The target was a DUF7344 domain-containing protein.

Target sequence: MKYGDDMTPQARTPDDTDTGTDEIPSTTLFAMFANERRQQILAYLIRRPGDVLLGDLAEYIAINEGNATQEWYERICTDLYHSHLPQMRDCGLVTYDLETEAISLSVERGVLSPYLELTTNV

Starting nanobody, numbered sequentially along the chain: EVQLVESGGGLVQPGGSLRLSCAASGFWEVFHKMGWFRQAPGQEREFVAAIRSPGGRTDYSDSAEGRFTISRDNAKNTVYLQMNSLKPEDTGVYFCAREESKGGRIEWAVWGQGTQVTVSS

Predicted starting complex, target first:
Amino acid sequence: MKYGDDMTPQARTPDDTDTGTDEIPSTTLFAMFANERRQQILAYLIRRPGDVLLGDLAEYIAINEGNATQEWYERICTDLYHSHLPQMRDCGLVTYDLETEAISLSVERGVLSPYLELTTNV
Amino acid sequence: EVQLVESGGGLVQPGGSLRLSCAASGFWEVFHKMGWFRQAPGQEREFVAAIRSPGGRTDYSDSAEGRFTISRDNAKNTVYLQMNSLKPEDTGVYFCAREESKGGRIEWAVWGQGTQVTVSS
Repeated sequence: MKYGDDMTPQARTPDDTDTGTDEIPSTTLFAMFANERRQQILAYLIRRPGDVLLGDLAEYIAINEGNATQEWYERICTDLYHSHLPQMRDCGLVTYDLETEAISLSVERGVLSPYLELTTNV
Repeated sequence: EVQLVESGGGLVQPGGSLRLSCAASGFWEVFHKMGWFRQAPGQEREFVAAIRSPGGRTDYSDSAEGRFTISRDNAKNTVYLQMNSLKPEDTGVYFCAREESKGGRIEWAVWGQGTQVTVSS
């Protein structure tokens, strides 16, 4: 086994909490805003600083989609819990605590405003 | 406006059972975390039990665990508290409550009027 000839250097990972924020790439933000439900999630969270419950968020979405049925609400909850919130958490857009069901923005509102203006009339 | 209406309270002998009901006025209310609290005369309101949505996970106070069972019937927008092996110290007004997020805070924000439970011989 040869080790000295490997041309794959190890990437350095910053370990200083003050080296700057890991900003979300603009392509990731565009991808997150490309989905109507994620647009509604972000619009809701921007207007409500602090913690938001999944149930209140799902109710908002159900009303905005014009379908206030138990079945539709439960489907929204499932999509949020299993798809949208994990994706948004993994890219650093939200904090989502599964024990408390609390959701909050992990970024400053100013990071989101340009994208929100392009995709929604808020 | 969301309204919660408790029923099922009454006078019962020690060791007896009661089932409390909490009917919600609107479709959405029982999909939030719902709970039961109680207040004895001269005491602060105390937590008894909660049931979460989704998933239906339940939480109980130490005094309730093993004797009380919280459950939910989503089709009826109703939450129940089955109380068994009742003791005089369980006497009080029992309140149904719903957790909400408002102004960035999560709190028990919607309360019923309460139903009296009296355990005495």

All the structures and effects described here were predicted by a computational model, and none was checked by experiment.

The first variant carried F31V, in the nanobody's CDR1 loop. The model could not place the starting design on the target with confidence, so F31 had no dependable contacts. The variant was predicted to bind more weakly, and the starting design remained the parent, the best design so far against which each variant was compared. Placement was uncertain with valine too, so a preference for a large aromatic side chain here was only a tentative reading.

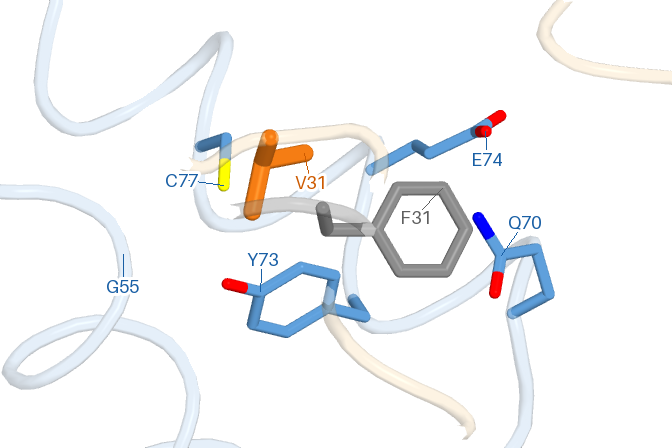
F31V, with the old side chain in gray, the new one in orange, and target residues including Y73, E74 and C77 in blue. Each close-up shows one of several predicted models, with close polar atoms joined by dashes; the text follows the consensus of the predictions, so the two can differ.

W28F exchanged a CDR1 tryptophan, whose partners were likewise unknown, for a smaller aromatic residue. Predicted binding was weaker than the parent's. The complex remained unresolved, leaving no contacts to explain the difference.

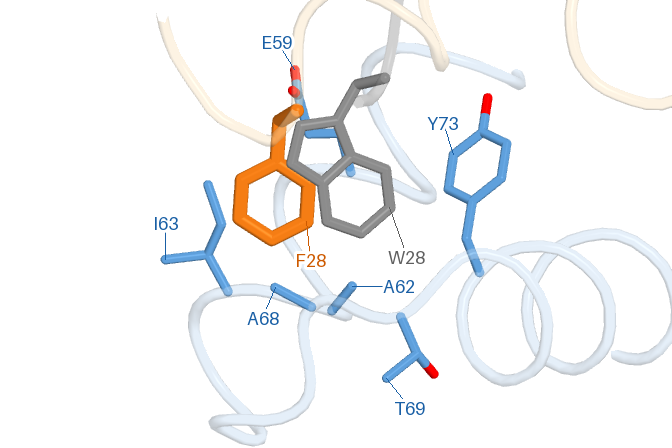
W28F, shown with target residues including E59, A68, T69 and Y73.

Next door, F27N replaced a phenylalanine that had no established contacts with a small polar amide. This variant was also predicted to bind more weakly. Losing hydrophobic surface may have mattered, but the model offered no reliable arrangement to confirm it.

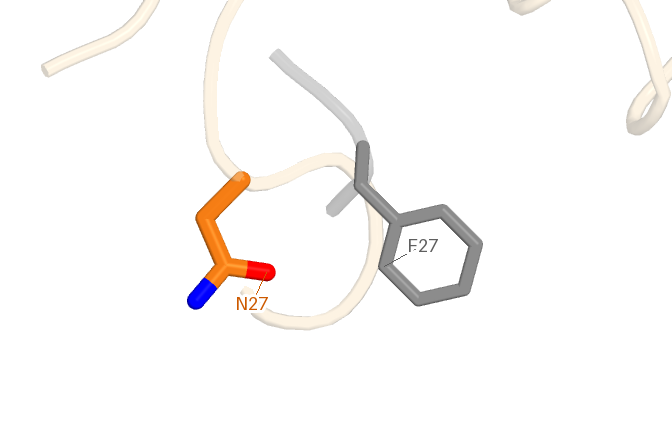
F27N, with the old binder laid onto the new pose and no target residue near enough to draw.

F27Y kept the ring at the same position and added a hydroxyl group. The model predicted weaker binding and still could not settle on an orientation. Both asparagine and tyrosine are more polar than phenylalanine, which suggested that this position preferred a plain, nonpolar ring.

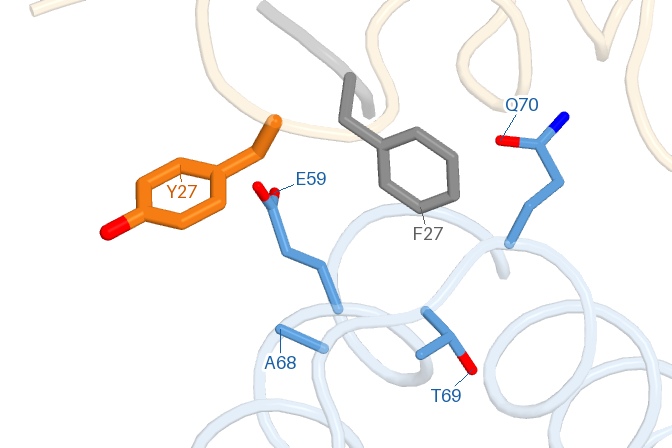
F27Y beside target residues E59, A68, T69 and Q70.

In CDR2, R52A cut a long, positively charged side chain of uncertain role back to a methyl group. Predicted binding was essentially unchanged, and the parent kept its arginine. With neither design convincingly docked, the tie said little about what R52 could contribute to a well-formed interface.

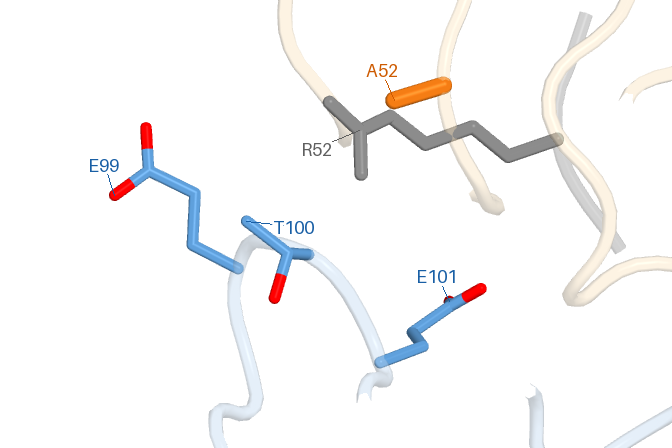
R52A with target residues E99, T100 and E101.

S101E put a longer, negatively charged side chain in place of a CDR3 serine whose contacts could not be assigned. The variant was expected to bind more weakly. Its position on the target was unclear, so there was no telling whether size or charge was responsible.

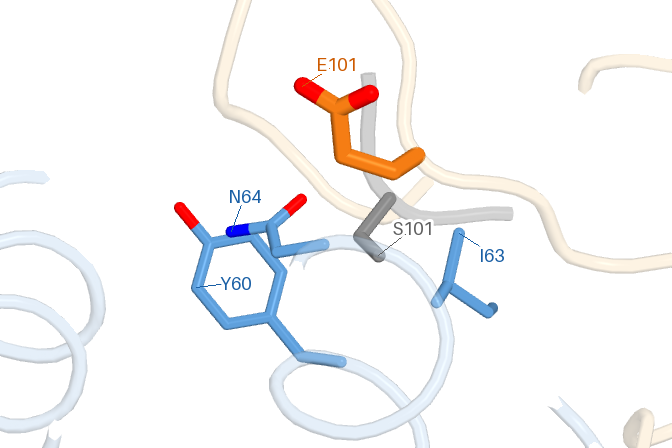
S101E, with the old binder laid onto the new pose and target residues Y60, I63 and N64 drawn.

E100G removed the neighboring acidic side chain in CDR3, which also had no known partner. The variant was predicted to bind about as tightly as the parent and was not carried forward. The new glycine grazed target L53, a contact apparently too slight to bring an advantage.

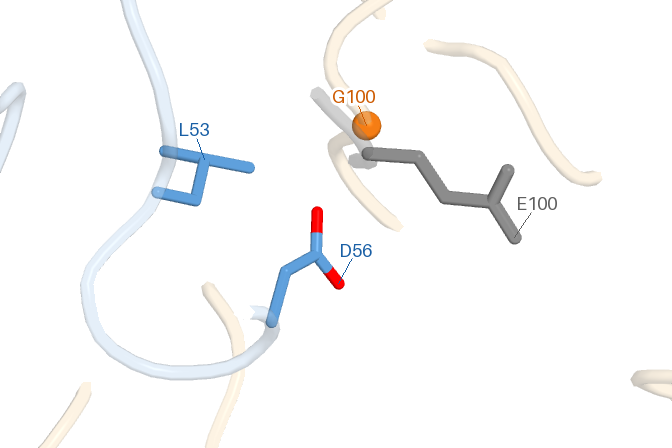
E100G near target residues L53 and D56.

S101Y returned to the CDR3 serine, still without defined contacts, and introduced a bulky aromatic ring. Computed binding weakened, and no trustworthy complex emerged. Glutamate and tyrosine differ greatly in chemistry but are both larger than serine, so limited room was a plausible common cause.

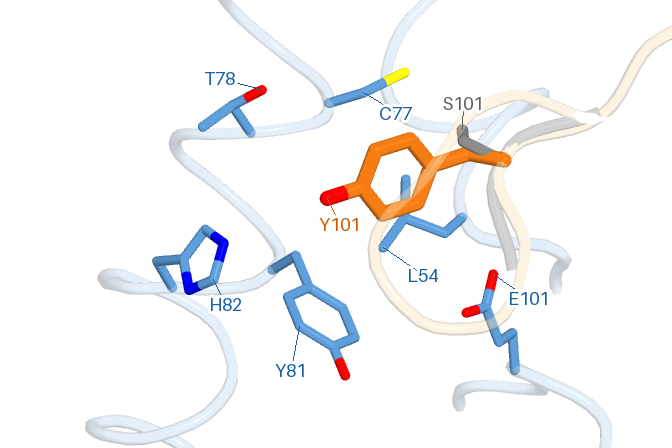
S101Y, with the old binder superimposed on the new pose and target residues including L54, C77, Y81 and H82.

S53G removed the side chain of a CDR2 serine that had no reliable contacts in the parent. This variant was predicted to bind far more tightly, and it became the new parent. The nanobody now took up a well-defined position, although G53 itself only brushed target E101. So small a contact could hardly explain the gain. Glycine takes up minimal space and allows backbone angles that other residues disfavor, so it may have let the turn around binder P54 fit against the target.

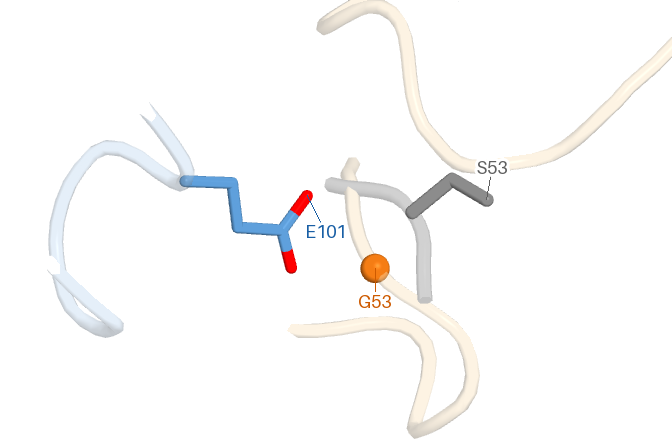
S53G near target E101, with the old binder laid onto the new pose.

I106L altered a CDR3 isoleucine that rested against target D51, L53 and A102. The variant was predicted to bind far more weakly than the new parent, and the model could no longer place it reliably. Leucine has the same atoms as isoleucine but branches one carbon farther from the backbone. The result suggested that this patch needed a particular shape as well as a hydrophobic side chain.

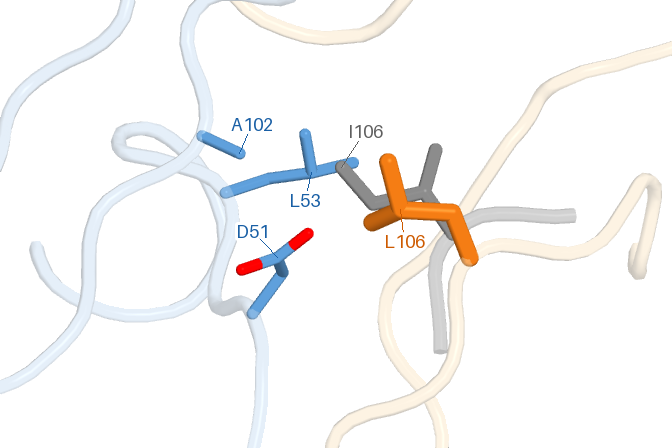
I106L with target residues D51, L53 and A102.

S101E was then tried in the parent carrying G53. Here the serine lay against target V52 and L53, hydrogen-bonded to the L53 backbone, and bonded to target D56 through both its side chain and its backbone. Predicted binding became far weaker, and the defined binding mode was lost. Glutamate was probably too long for a space that suited a short hydroxyl, consistent with the earlier tyrosine result. It would also have brought a negative charge close to target D56.

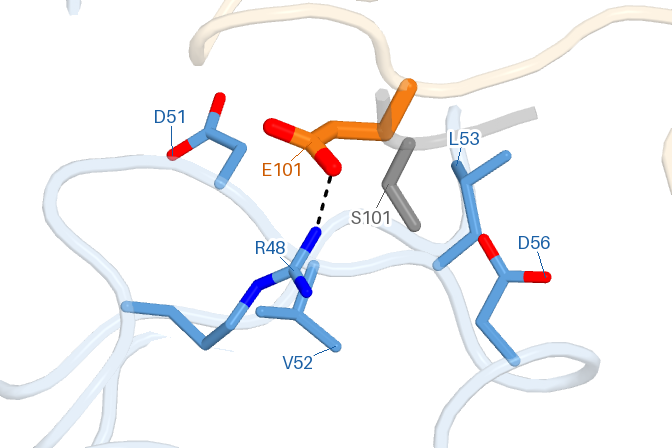
S101E among target residues R48, D51, V52, L53 and D56.

K33A shortened a CDR1 lysine that made no consistent contact with the target. The variant was predicted to bind more tightly, so the substitution joined S53G in the parent. Alanine made no lasting contact either, but binder F27 gained packing against target Q70. The benefit was therefore probably indirect: removing a long, charged side chain may have let CDR1 settle differently.

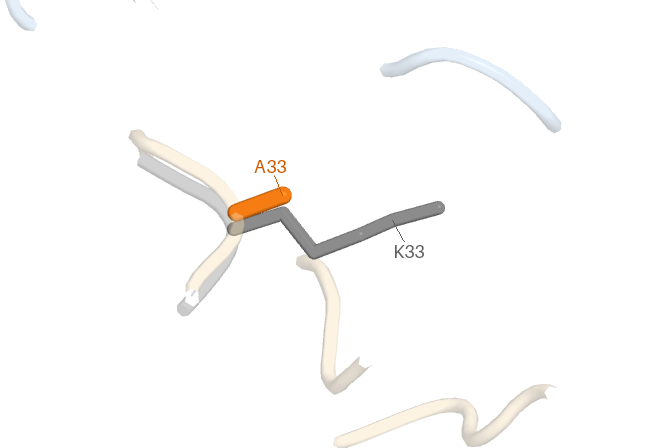
K33A, with no target residue close enough to be shown.

In CDR3, E99T replaced a glutamate that only skimmed target L53 with a smaller, neutral residue. The model predicted tighter binding, and this substitution was carried forward too. Threonine touched L53 just as lightly, while the contacts changed over in CDR1. Binder E29 gave up a hydrogen bond to target Y73, formed a salt bridge with target K2, and both packed against and hydrogen-bonded to target Y3. Binder H32 lost its hydrogen bond to target D56. Shedding a negative charge near an acidic surface may have helped, as may the rearrangement of the neighboring loop.

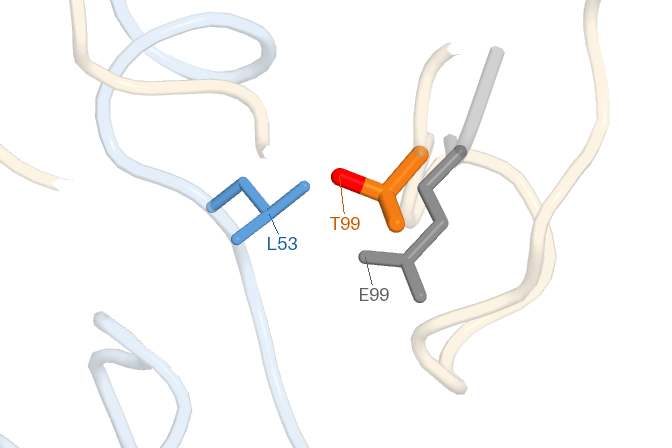
E99T beside target L53.

F27T put a small, polar side chain in place of the CDR1 ring that now lay against target E59, A68, T69, Q70 and Y73. The variant was predicted to bind far more weakly, and its placement became uncertain. Threonine probably could not cover the broad surface that phenylalanine spanned. Together with the asparagine and tyrosine variants, this pointed to a need for both bulk and a nonpolar ring edge.

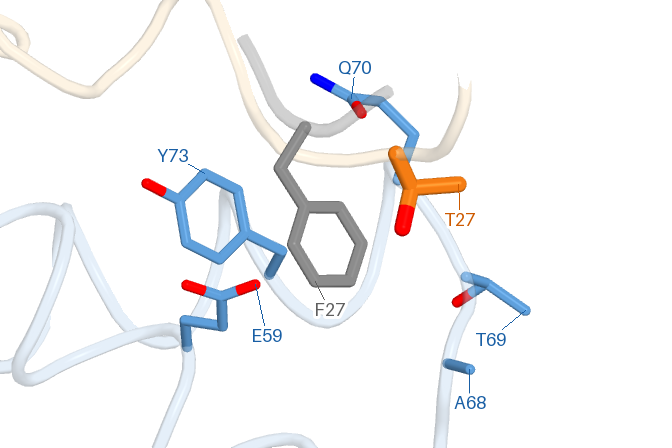
F27T with target residues E59, A68, T69, Q70 and Y73.

R57K exchanged one positive residue for another in CDR2, where the arginine hydrogen-bonded to the backbone of target L98 and formed a salt bridge with target E101. Binding was predicted to weaken. Lysine paired with target E99 instead, and binder R52 gained a hydrogen bond to that residue's backbone, while binder E29 lost its contacts with target K2 and Y3. Charge alone seemed insufficient, perhaps because arginine's flat guanidinium group can engage a backbone carbonyl and a carboxylate together more readily than lysine's amine.

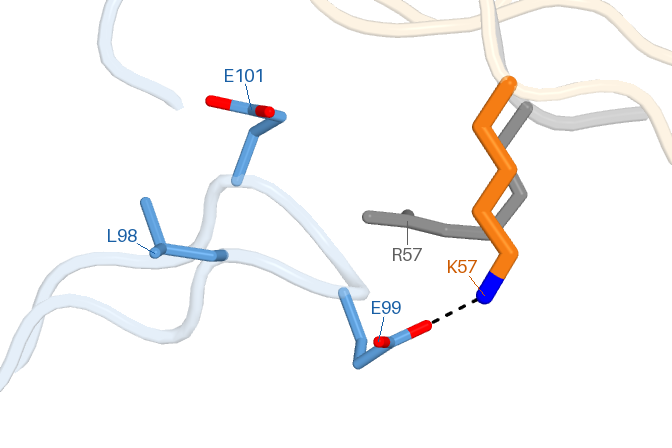
R57K with target residues L98, E99 and E101.

G26Q added a polar side chain at the start of CDR1, where glycine made only glancing contact with target Q70. The variant was expected to bind more weakly. Glutamine lightly touched target A68 and Q70. Binder F27 gained a backbone hydrogen bond to target Q70 but stopped packing against T69 and Q70, and binder E29 lost its salt bridge with target K2. The added bulk or reduced backbone freedom may have shifted the loop, costing more than the new bond returned.

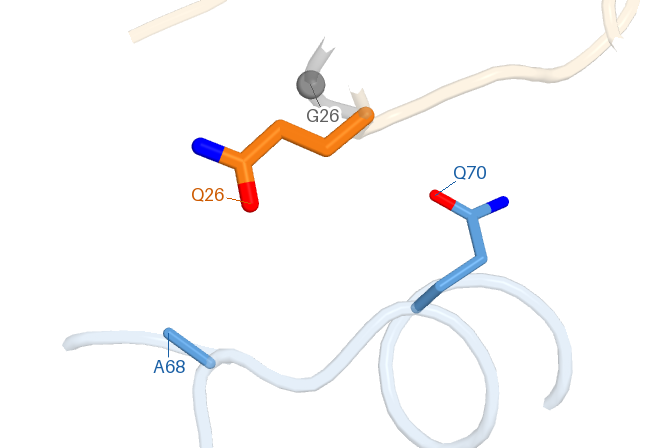
G26Q near target residues A68 and Q70.

W28F was revisited in the current parent, where the tryptophan's backbone hydrogen-bonded to target Q70. Predicted binding was far weaker, even though phenylalanine preserved that bond. Binder E29 lost its interactions with target K2 and Y3 and returned to hydrogen-bonding with target Y73, while binder H32 regained its bond to target D56. This reversed the contact changes that had accompanied E99T. The larger indole ring may have supported the shape of CDR1, although the residue's own target contact did not explain the loss.

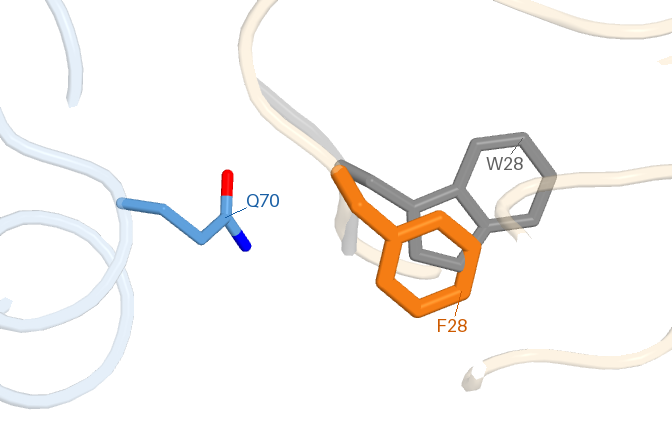
W28F beside target Q70.

The best design overall combined S53G, K33A and E99T. It had a confidently modelled interface and was predicted to bind far more tightly than the starting nanobody.

Final sequence: EVQLVESGGGLVQPGGSLRLSCAASGFWEVFHAMGWFRQAPGQEREFVAAIRGPGGRTDYSDSAEGRFTISRDNAKNTVYLQMNSLKPEDTGVYFCARTESKGGRIEWAVWGQGTQVTVSS

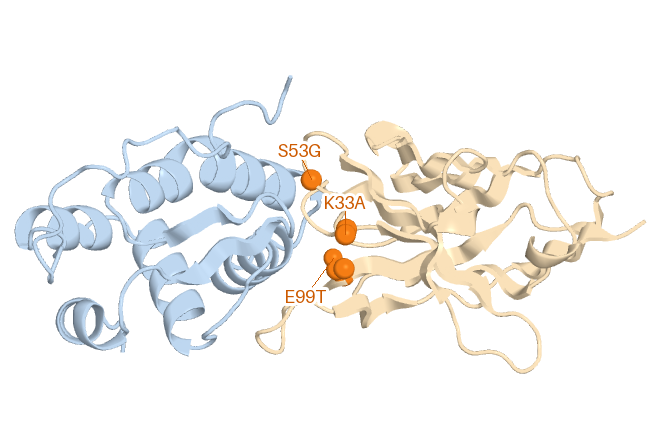
The whole final complex, with the target in pale blue, the binder in pale orange and the side chains that differ from the start as orange spheres.

For this target, the predictions favored a binder with an aromatic CDR1. Phenylalanine at position 27 covered the target surface formed by E59, A68, T69, Q70 and Y73, and tryptophan at 28 appeared to support the loop. Binder F31 packed against target Y3, L54, C77 and Y81, while the acidic E29 reached target K2 and Y3. In CDR2, binder P54 lay against target Y3 and Y81, and arginine was preferred to lysine at 57, where it linked the target's L98 backbone and E101.

In CDR3, the favored residues were a small serine at 101, hydrogen-bonding to target L53 and D56, and isoleucine at 106, fitted against target D51, L53 and A102. Binder K102 added a salt bridge with target E59, and binder G104 paired backbone to backbone with target D51, although neither position was varied.

The predicted gains all came from positions with little or no direct contact, where small, uncharged residues did better: alanine at 33, glycine at 53 and threonine at 99. The predictions argued against enlarging binder G26 or S101, making F27 more polar, or shrinking W28 or, less certainly, F31. They also cautioned against treating similar residues as interchangeable, since I106L, R57K and W28F each kept the general chemistry of the side chain and still weakened predicted binding.